# Reshaping a nanobody's interface with a helix-turn-helix protein

The target was a helix-turn-helix domain-containing protein: MSDKTEALVVSPLLDSREVAAYLKVSESTLSRWRSAGTGPPFLRLGGIARYRLDAMDRWLSELEHDHASEI

The starting nanobody, numbered sequentially along its chain, was: EVQLVESGGGLVQAGGSLRLSCAASGFISNILLSGWYRQAPGKQRVVVASILLLGRTNYANSVKGRFTISRDNAKNTVYLQMNSLKPEDTAVYYCARAYVGGDEIKKSWGQGTQVTVSS

Predicted complex (target, then binder):
């Protein structure tokens, strides 16, 4: 039986605090990742970082396709 | 450091089933992705199935409908149920996990378990 993802992709916007809790990192770490361009993709709305949940899932799924020694 | 231990591989007839397990030693606070990969002789290691932090799953086209990835977060274990096995599924199967450790994203690999499907 194929196990399809049941979750309807709902794309709420998360703030930096929520994403930090989701990934279990500090907000400082998340800020450093934003500056380095190495963390989840984000938008700036009025200067405030916002994250789409679906974009975060896509970013996480790239860990599946990464060649560990190459990236 | 996190170590991964695979089990459940073996020799099976075509059409048969196997269930692979990947248990992590020690405590891992947050697993971003768990995946099963396979490498046939002379070929590149390729992803077979993955499960993301929030439970979304992905499968290689060649295994859709036959393989199912699942996890038990309480036991820190990831499974691959393999049904309707074919000789083409013969490979060494590896589990991998991506997780956050020390403010970095890290990836660990298991040692691999052989799956051999005879006709």
């Amino acid at each position: 039986m194929s196990d399809k993802t049941e979750a309807l992709v709902v794309s709420p916007l998360l703030d930096s605090r929520e994403v930090a809790a989701y990934l279990k990192v500090s907000e400082s770490t998340l800020s450093r990742w934003r500056s380095a361009g190495t963390g989840p993709p984000f938008l700036r709305l009025g200067g405030i970082a916002r994250y789409r949940l679906d974009a975060m899932d896509r970013w996480l799924s790239e860990l599946e396709h990464d060649h560990a020694s190459e990236i | 450091e996190v170590q991964l231990v695979e089990s459940g591989g073996g020799l099976v007839q075509a059409g048969g089933s196997l269930r692979l397990s990947c248990a992590a030693s020690g405590f891992i606070s947050n697993i971003l992705l768990s995946g099963w990969y396979r490498q046939a002789p002379g070929k590149q290691r390729v992803v077979v199935a993955s499960i993301l932090l929030l439970g979304r799953t992905n499968y290689a086209n060649s295994v859709k409908g036959r393989f199912t990835i699942s996890r038990d977060n309480a036991k820190n274990t990831v499974y691959l149920q393999m049904n309707s096995l074919k000789p083409e599924d013969t490979a060494v199967y590896y589990c991998a996990r991506a997780y956050v450790g020390g403010d970095e994203i890290k990836k660990s690999w298991g040692q691999g378990t052989q799956v051999t499907v005879s006709s």

Every structure, and every gain, loss or lack of change in binding, was computed rather than measured.

## Around target L63 and L23

Trial 1 made A98V in the binder's CDR3, where alanine rested against target L63. Placed in the starting design, the change left predicted binding where it was and was not kept. Valine touched the same leucine, while binder K107 lost its hydrogen bond to that residue's backbone.

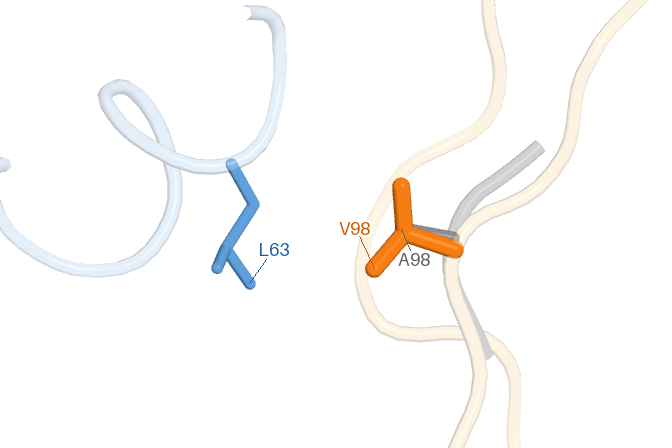
A98V beside target L63, with the old side chain gray, the new one orange and the target blue. These views use one predicted model apiece and draw its polar contacts as dashes; only those that persist from model to model count as bonds in the text.

Trial 2 made N30S in CDR1, where asparagine hydrogen-bonded to the backbone of target L23 and touched target K24. The binder ended up with about the same predicted affinity, so N30 stayed. Serine lost the lysine contact but preserved the hydrogen bond, which may have been enough.

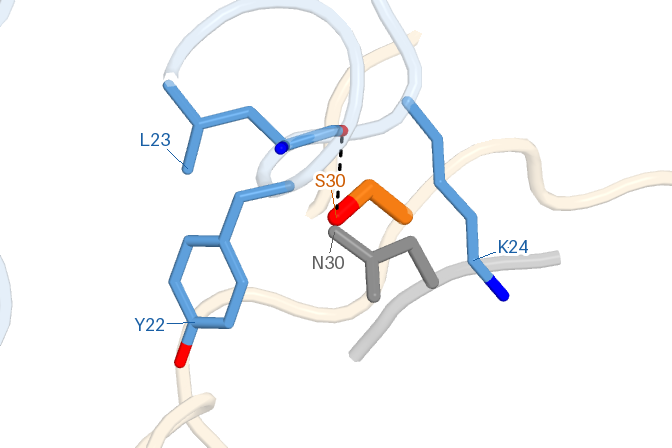
N30S beside target Y22, L23 and K24.

## Polar contacts at target R32 and E64

Trial 3 made D103G in CDR3. The aspartate formed a salt bridge with target R32 and hydrogen bonds with target T29 and W33. The variant was predicted to bind about as well as the running best and was set aside. Only the backbone bond to W33 survived, suggesting that the side chain contributed little overall, as is common when polar contacts compete with water.

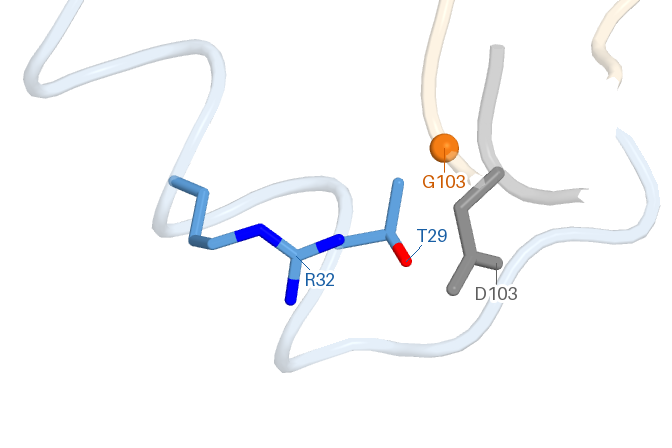
D103G beside target T29 and R32.

Trial 4 made N58H in CDR2, where asparagine grazed target S61 and E64. In the running best, it left modelled binding essentially unchanged and was dropped. Histidine lay against E64 and hydrogen-bonded to it, a reminder that an added contact need not bring a net gain.

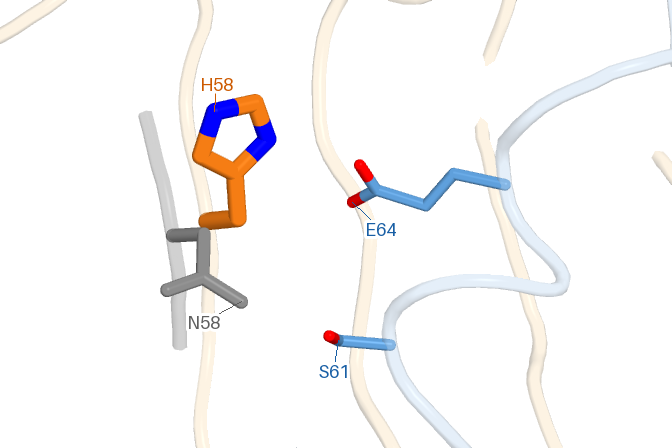
N58H beside target S61 and E64.

## The nonpolar face at target L23, W33 and L60

Trial 5 made L53I in CDR2, where leucine touched target L23. The binder ended up with better predicted binding and became the running best. Isoleucine reached both target L23 and K24, and binder L32 also gained contact with L23. Branching nearer the backbone probably fitted this surface more closely.

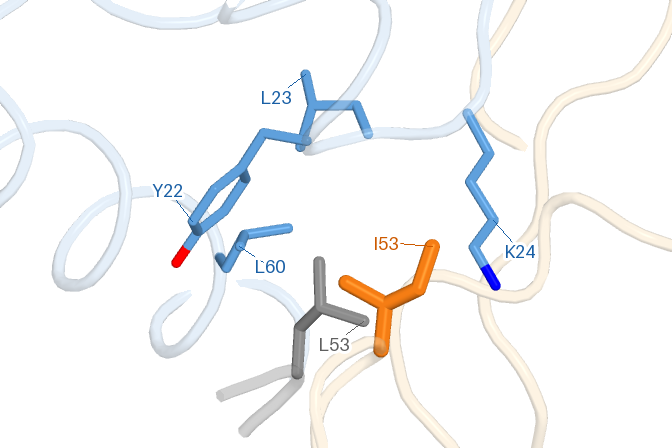
L53I beside target Y22, L23, K24 and L60.

Trial 6 made V100F in CDR3, where valine sat against target V25 and W33. The variant was predicted to bind far less avidly than the running best and was discarded. No reliable bound structure emerged, so crowding by the large ring is only a possible explanation.

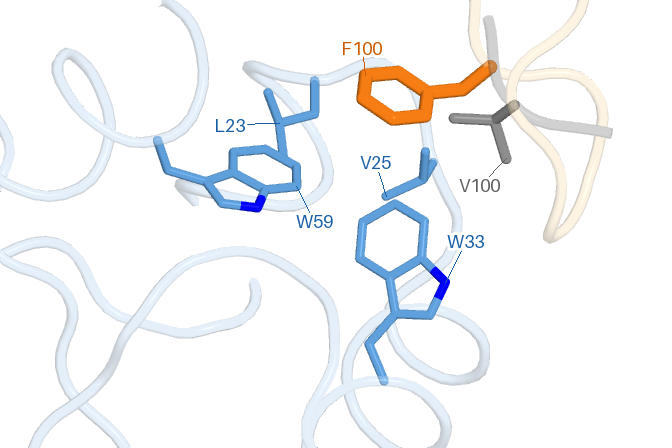
V100F beside target L23, V25, W33 and W59.

Trial 7 made L33F+R56Q+I105T+K107A. Binder L33 touched target L63 and E64, R56 paired with target D57, I105 met target W33 and W59, and K107 hydrogen-bonded to the target backbone from L63 to H65. Together, the changes shifted predicted binding very unfavorably and were dropped. The binder could not be placed with confidence. Lost packing and polar contacts may have contributed, but no single change can be blamed.

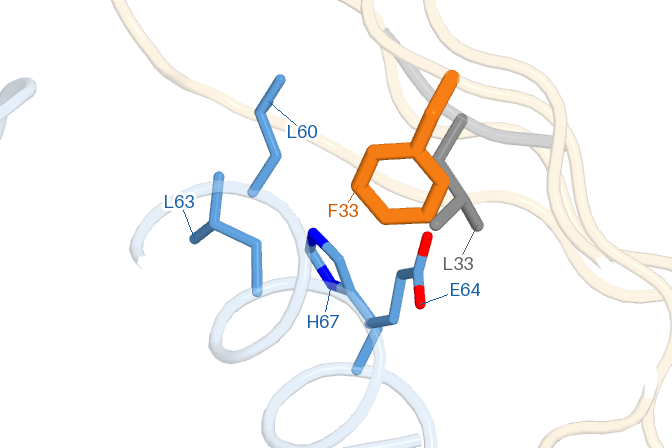
L33F beside target L60, L63, E64 and H67.

Trial 8 made I53F, replacing the isoleucine against target L23 and K24. Predicted binding ended up worse, so I53 stayed. Phenylalanine met target Y22 and L60 instead, suggesting that the ring did not fit where the smaller aliphatic side chains had.

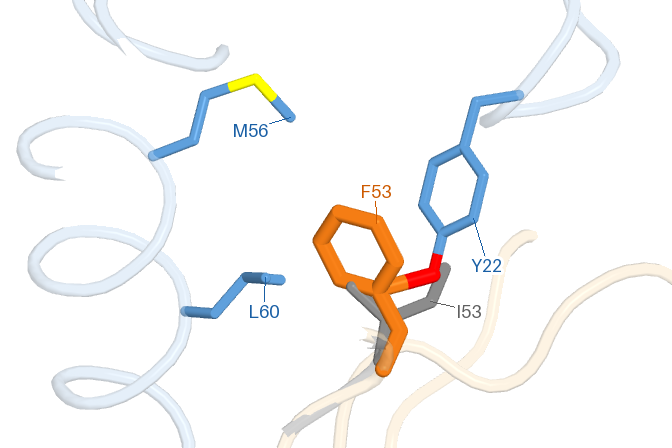
I53F beside target Y22, M56 and L60, with the old binder laid onto the new pose.

## Along the target helix at L63 and E64

Trial 9 made S50R in CDR2, where serine hydrogen-bonded to target E64. The variant was expected to bind much less avidly than the running best and was rejected. Its bound position was uncertain. Although arginine complements glutamate in charge, it may have been too long for the space serine occupied.

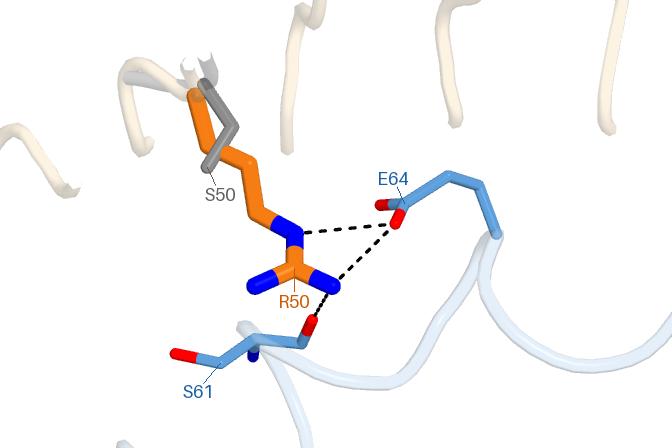
S50R beside target S61 and E64.

Trial 10 made L32Y in CDR1, where leucine nestled among target L23, L60 and L63. In the running best, it shifted predicted binding unfavorably and was not kept. There was no dependable pose to inspect, but a bulky ring with a hydroxyl plausibly suited this leucine cluster poorly.

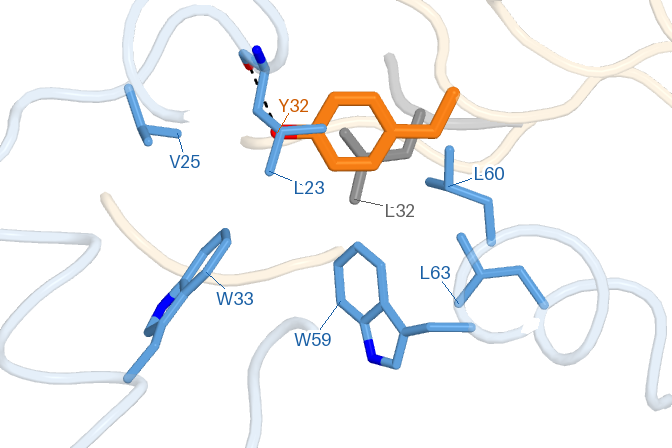
L32Y beside target L23, V25, W33, W59, L60 and L63.

## CDR1 and CDR3 between target K24 and L63

Trial 11 repeated N30S, now alongside binder I53, in a design where asparagine only brushed target L23, K24 and V25. The binder ended up with stronger predicted binding and became the running best. Serine hydrogen-bonded to the L23 backbone and touched K24, although binder R56 lost its salt bridge to target D57. Unlike in trial 2, serine restored contacts that asparagine had lost, which may explain why the same change fared differently.

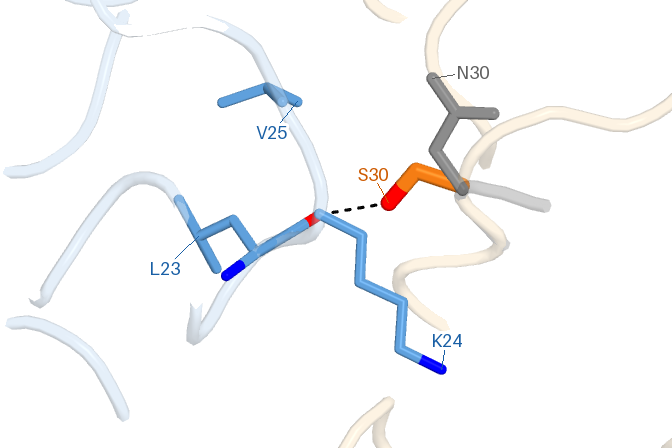
N30S beside target L23, K24 and V25.

Trial 12 made A98W at the alanine touching target L63. The variant was predicted to bind less avidly than the running best, so A98 remained. Tryptophan reached target L63, E64 and H67, and these wider contacts do not explain the decline. Since valine had been tolerated, the position may have a size limit.

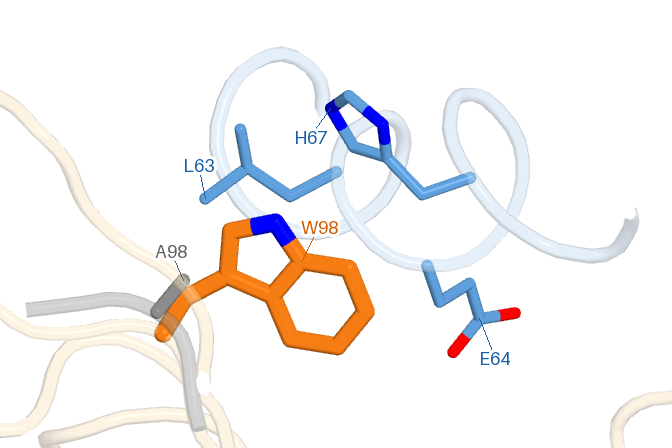
A98W beside target L63, E64 and H67.

Trial 13 made S30F+L32I+L33Y+V100I. Binder S30 bonded to the target L23 backbone, L32 sat in the target's leucine cluster, L33 touched target L63 and E64, and V100 met target V25 and W33. The set shifted predicted binding sharply for the worse and was discarded. No trustworthy pose resulted. Added bulk at several close contacts was a plausible cause, though no change was tested alone.

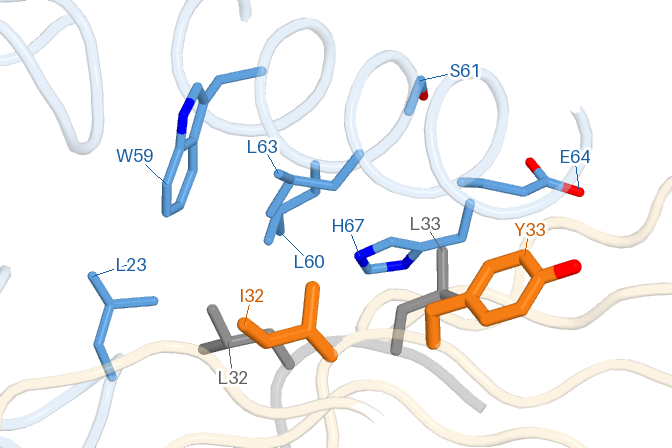
L33Y+L32I beside target L23, W59, L60, S61, L63, E64 and H67.

## CDR2 against target Y22, D57 and S61

Trial 14 made L52I, where leucine lay against target L60 and S61. The binder ended up binding better in the prediction, and I52 was carried forward. Isoleucine retained only L60. Elsewhere in the binder, L32 gained target W59, R56 regained its salt bridge to target D57, and D103 lost packing against target T29. The benefit may have come from a resettling of the wider interface.

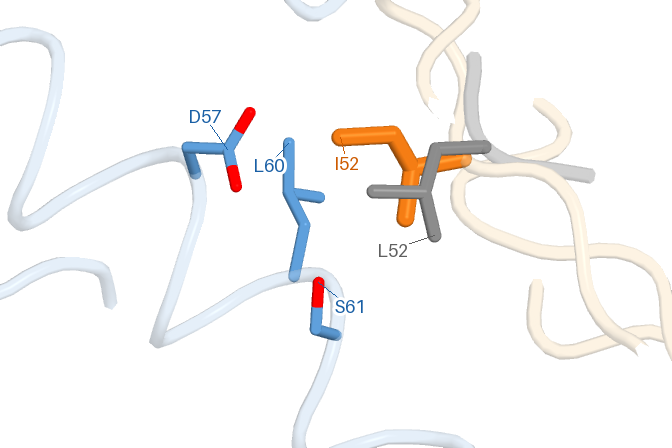
L52I beside target D57, L60 and S61.

Trial 15 made S29E+S34D+L54S+R56I. Binder S29 skimmed target K24, S34 had no stable target partner, L54 touched target Y22 and L60, and R56 paired with target D57 and hydrogen-bonded to target S61. The variant was predicted to bind more avidly than the running best and replaced it.

Binder S54 hydrogen-bonded to target Y22, I56 rested on target D57, and I52 gained target S61, while binder L32 and I53 lost some nonpolar contacts. E29 still only skimmed the target, and D34 made no steady contact with it. The bond to tyrosine may have helped, but the gain belongs to the whole set.

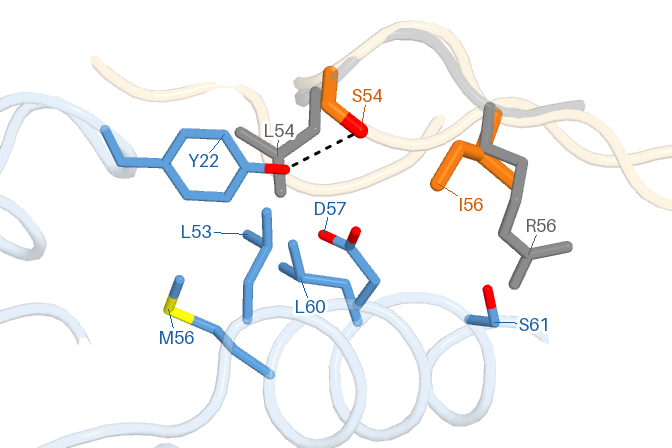
L54S+R56I beside the target's Y22, L53, M56, D57, L60 and S61.

Trial 16 made S30N+I52R+I53L+I56R. Binder S30 and I53 engaged target L23 and K24, I52 touched target D57, L60 and S61, and I56 also met D57. Placed in the running best, the changes greatly weakened predicted binding and were dropped. R52 hydrogen-bonded to target S61 and the D57 backbone, and R56 formed a salt bridge with D57. However, N30 and L53 scarcely reached the target, binder S54 lost its bond to target Y22, and binder R45 lost its salt bridge to target D66. The new polar contacts apparently could not offset these losses.

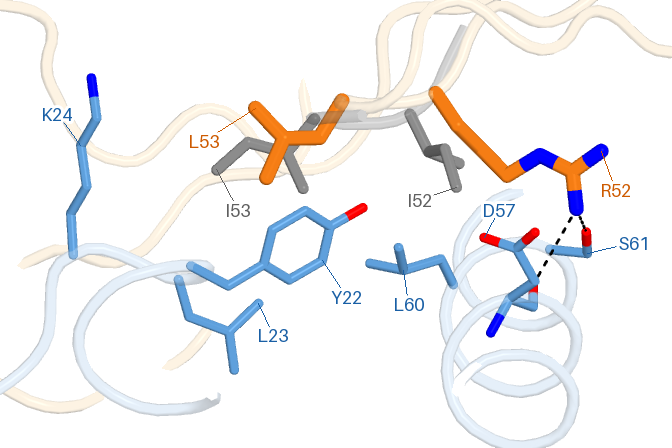
I52R+I53L beside target Y22, L23, K24, D57, L60 and S61.

Trial 17 made N58A, where asparagine lightly touched target E64. Predicted binding ended up about as before, and N58 stayed. Alanine had no stable target contact, while binder I53 gained target L60 and binder I52 lost target S61. Together with N58H, this suggested that position 58 mattered little.

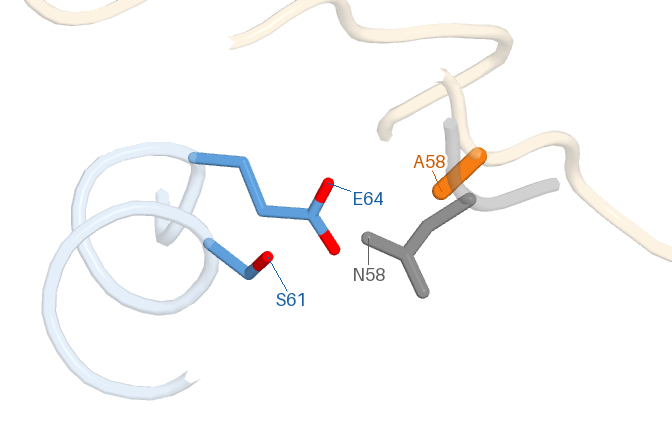
N58A beside target S61 and E64.

## The whole interface

The best design carried S29E+N30S+S34D+L52I+L53I+L54S+R56I and was predicted to bind far better than the starting nanobody.

Its sequence was: EVQLVESGGGLVQAGGSLRLSCAASGFIESILLDGWYRQAPGKQRVVVASIIISGITNYANSVKGRFTISRDNAKNTVYLQMNSLKPEDTAVYYCARAYVGGDEIKKSWGQGTQVTVSS

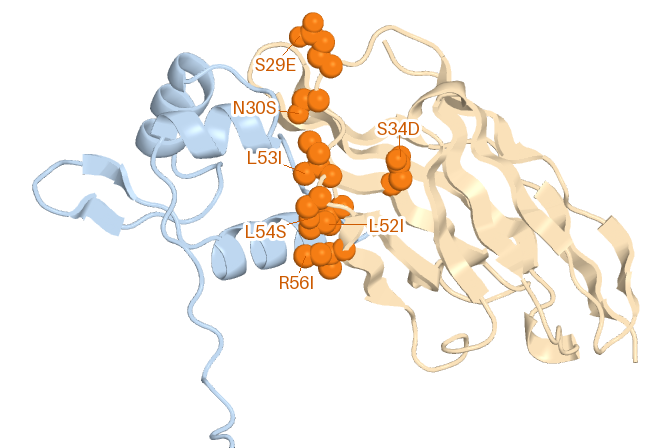
The final complex, with the target pale blue, the binder pale orange and side chains that differ from the start as orange spheres.

The predictions favored medium-sized aliphatic side chains, at binder L32, L33, I52, I53, V100 and I105, against the target's L23, V25, W33, W59, L60 and L63. Around them, they favored small hydrogen-bonding residues: binder S30 for the target L23 backbone (once I53 was present) and S50 for target E64. Binder S54 and I56 were supported only as part of a combination. Binder Y37 and K107 bonded to the target backbone around E64, though neither was changed alone.

Binder positions 58 and 103 tolerated the substitutions tried, and 98 accepted alanine or valine. The predictions argued against the aromatic replacements tried at 32, 53, 98 and 100, and against arginine at 50. On this target, they appeared to favor a close fit over extra bulk or extra contacts.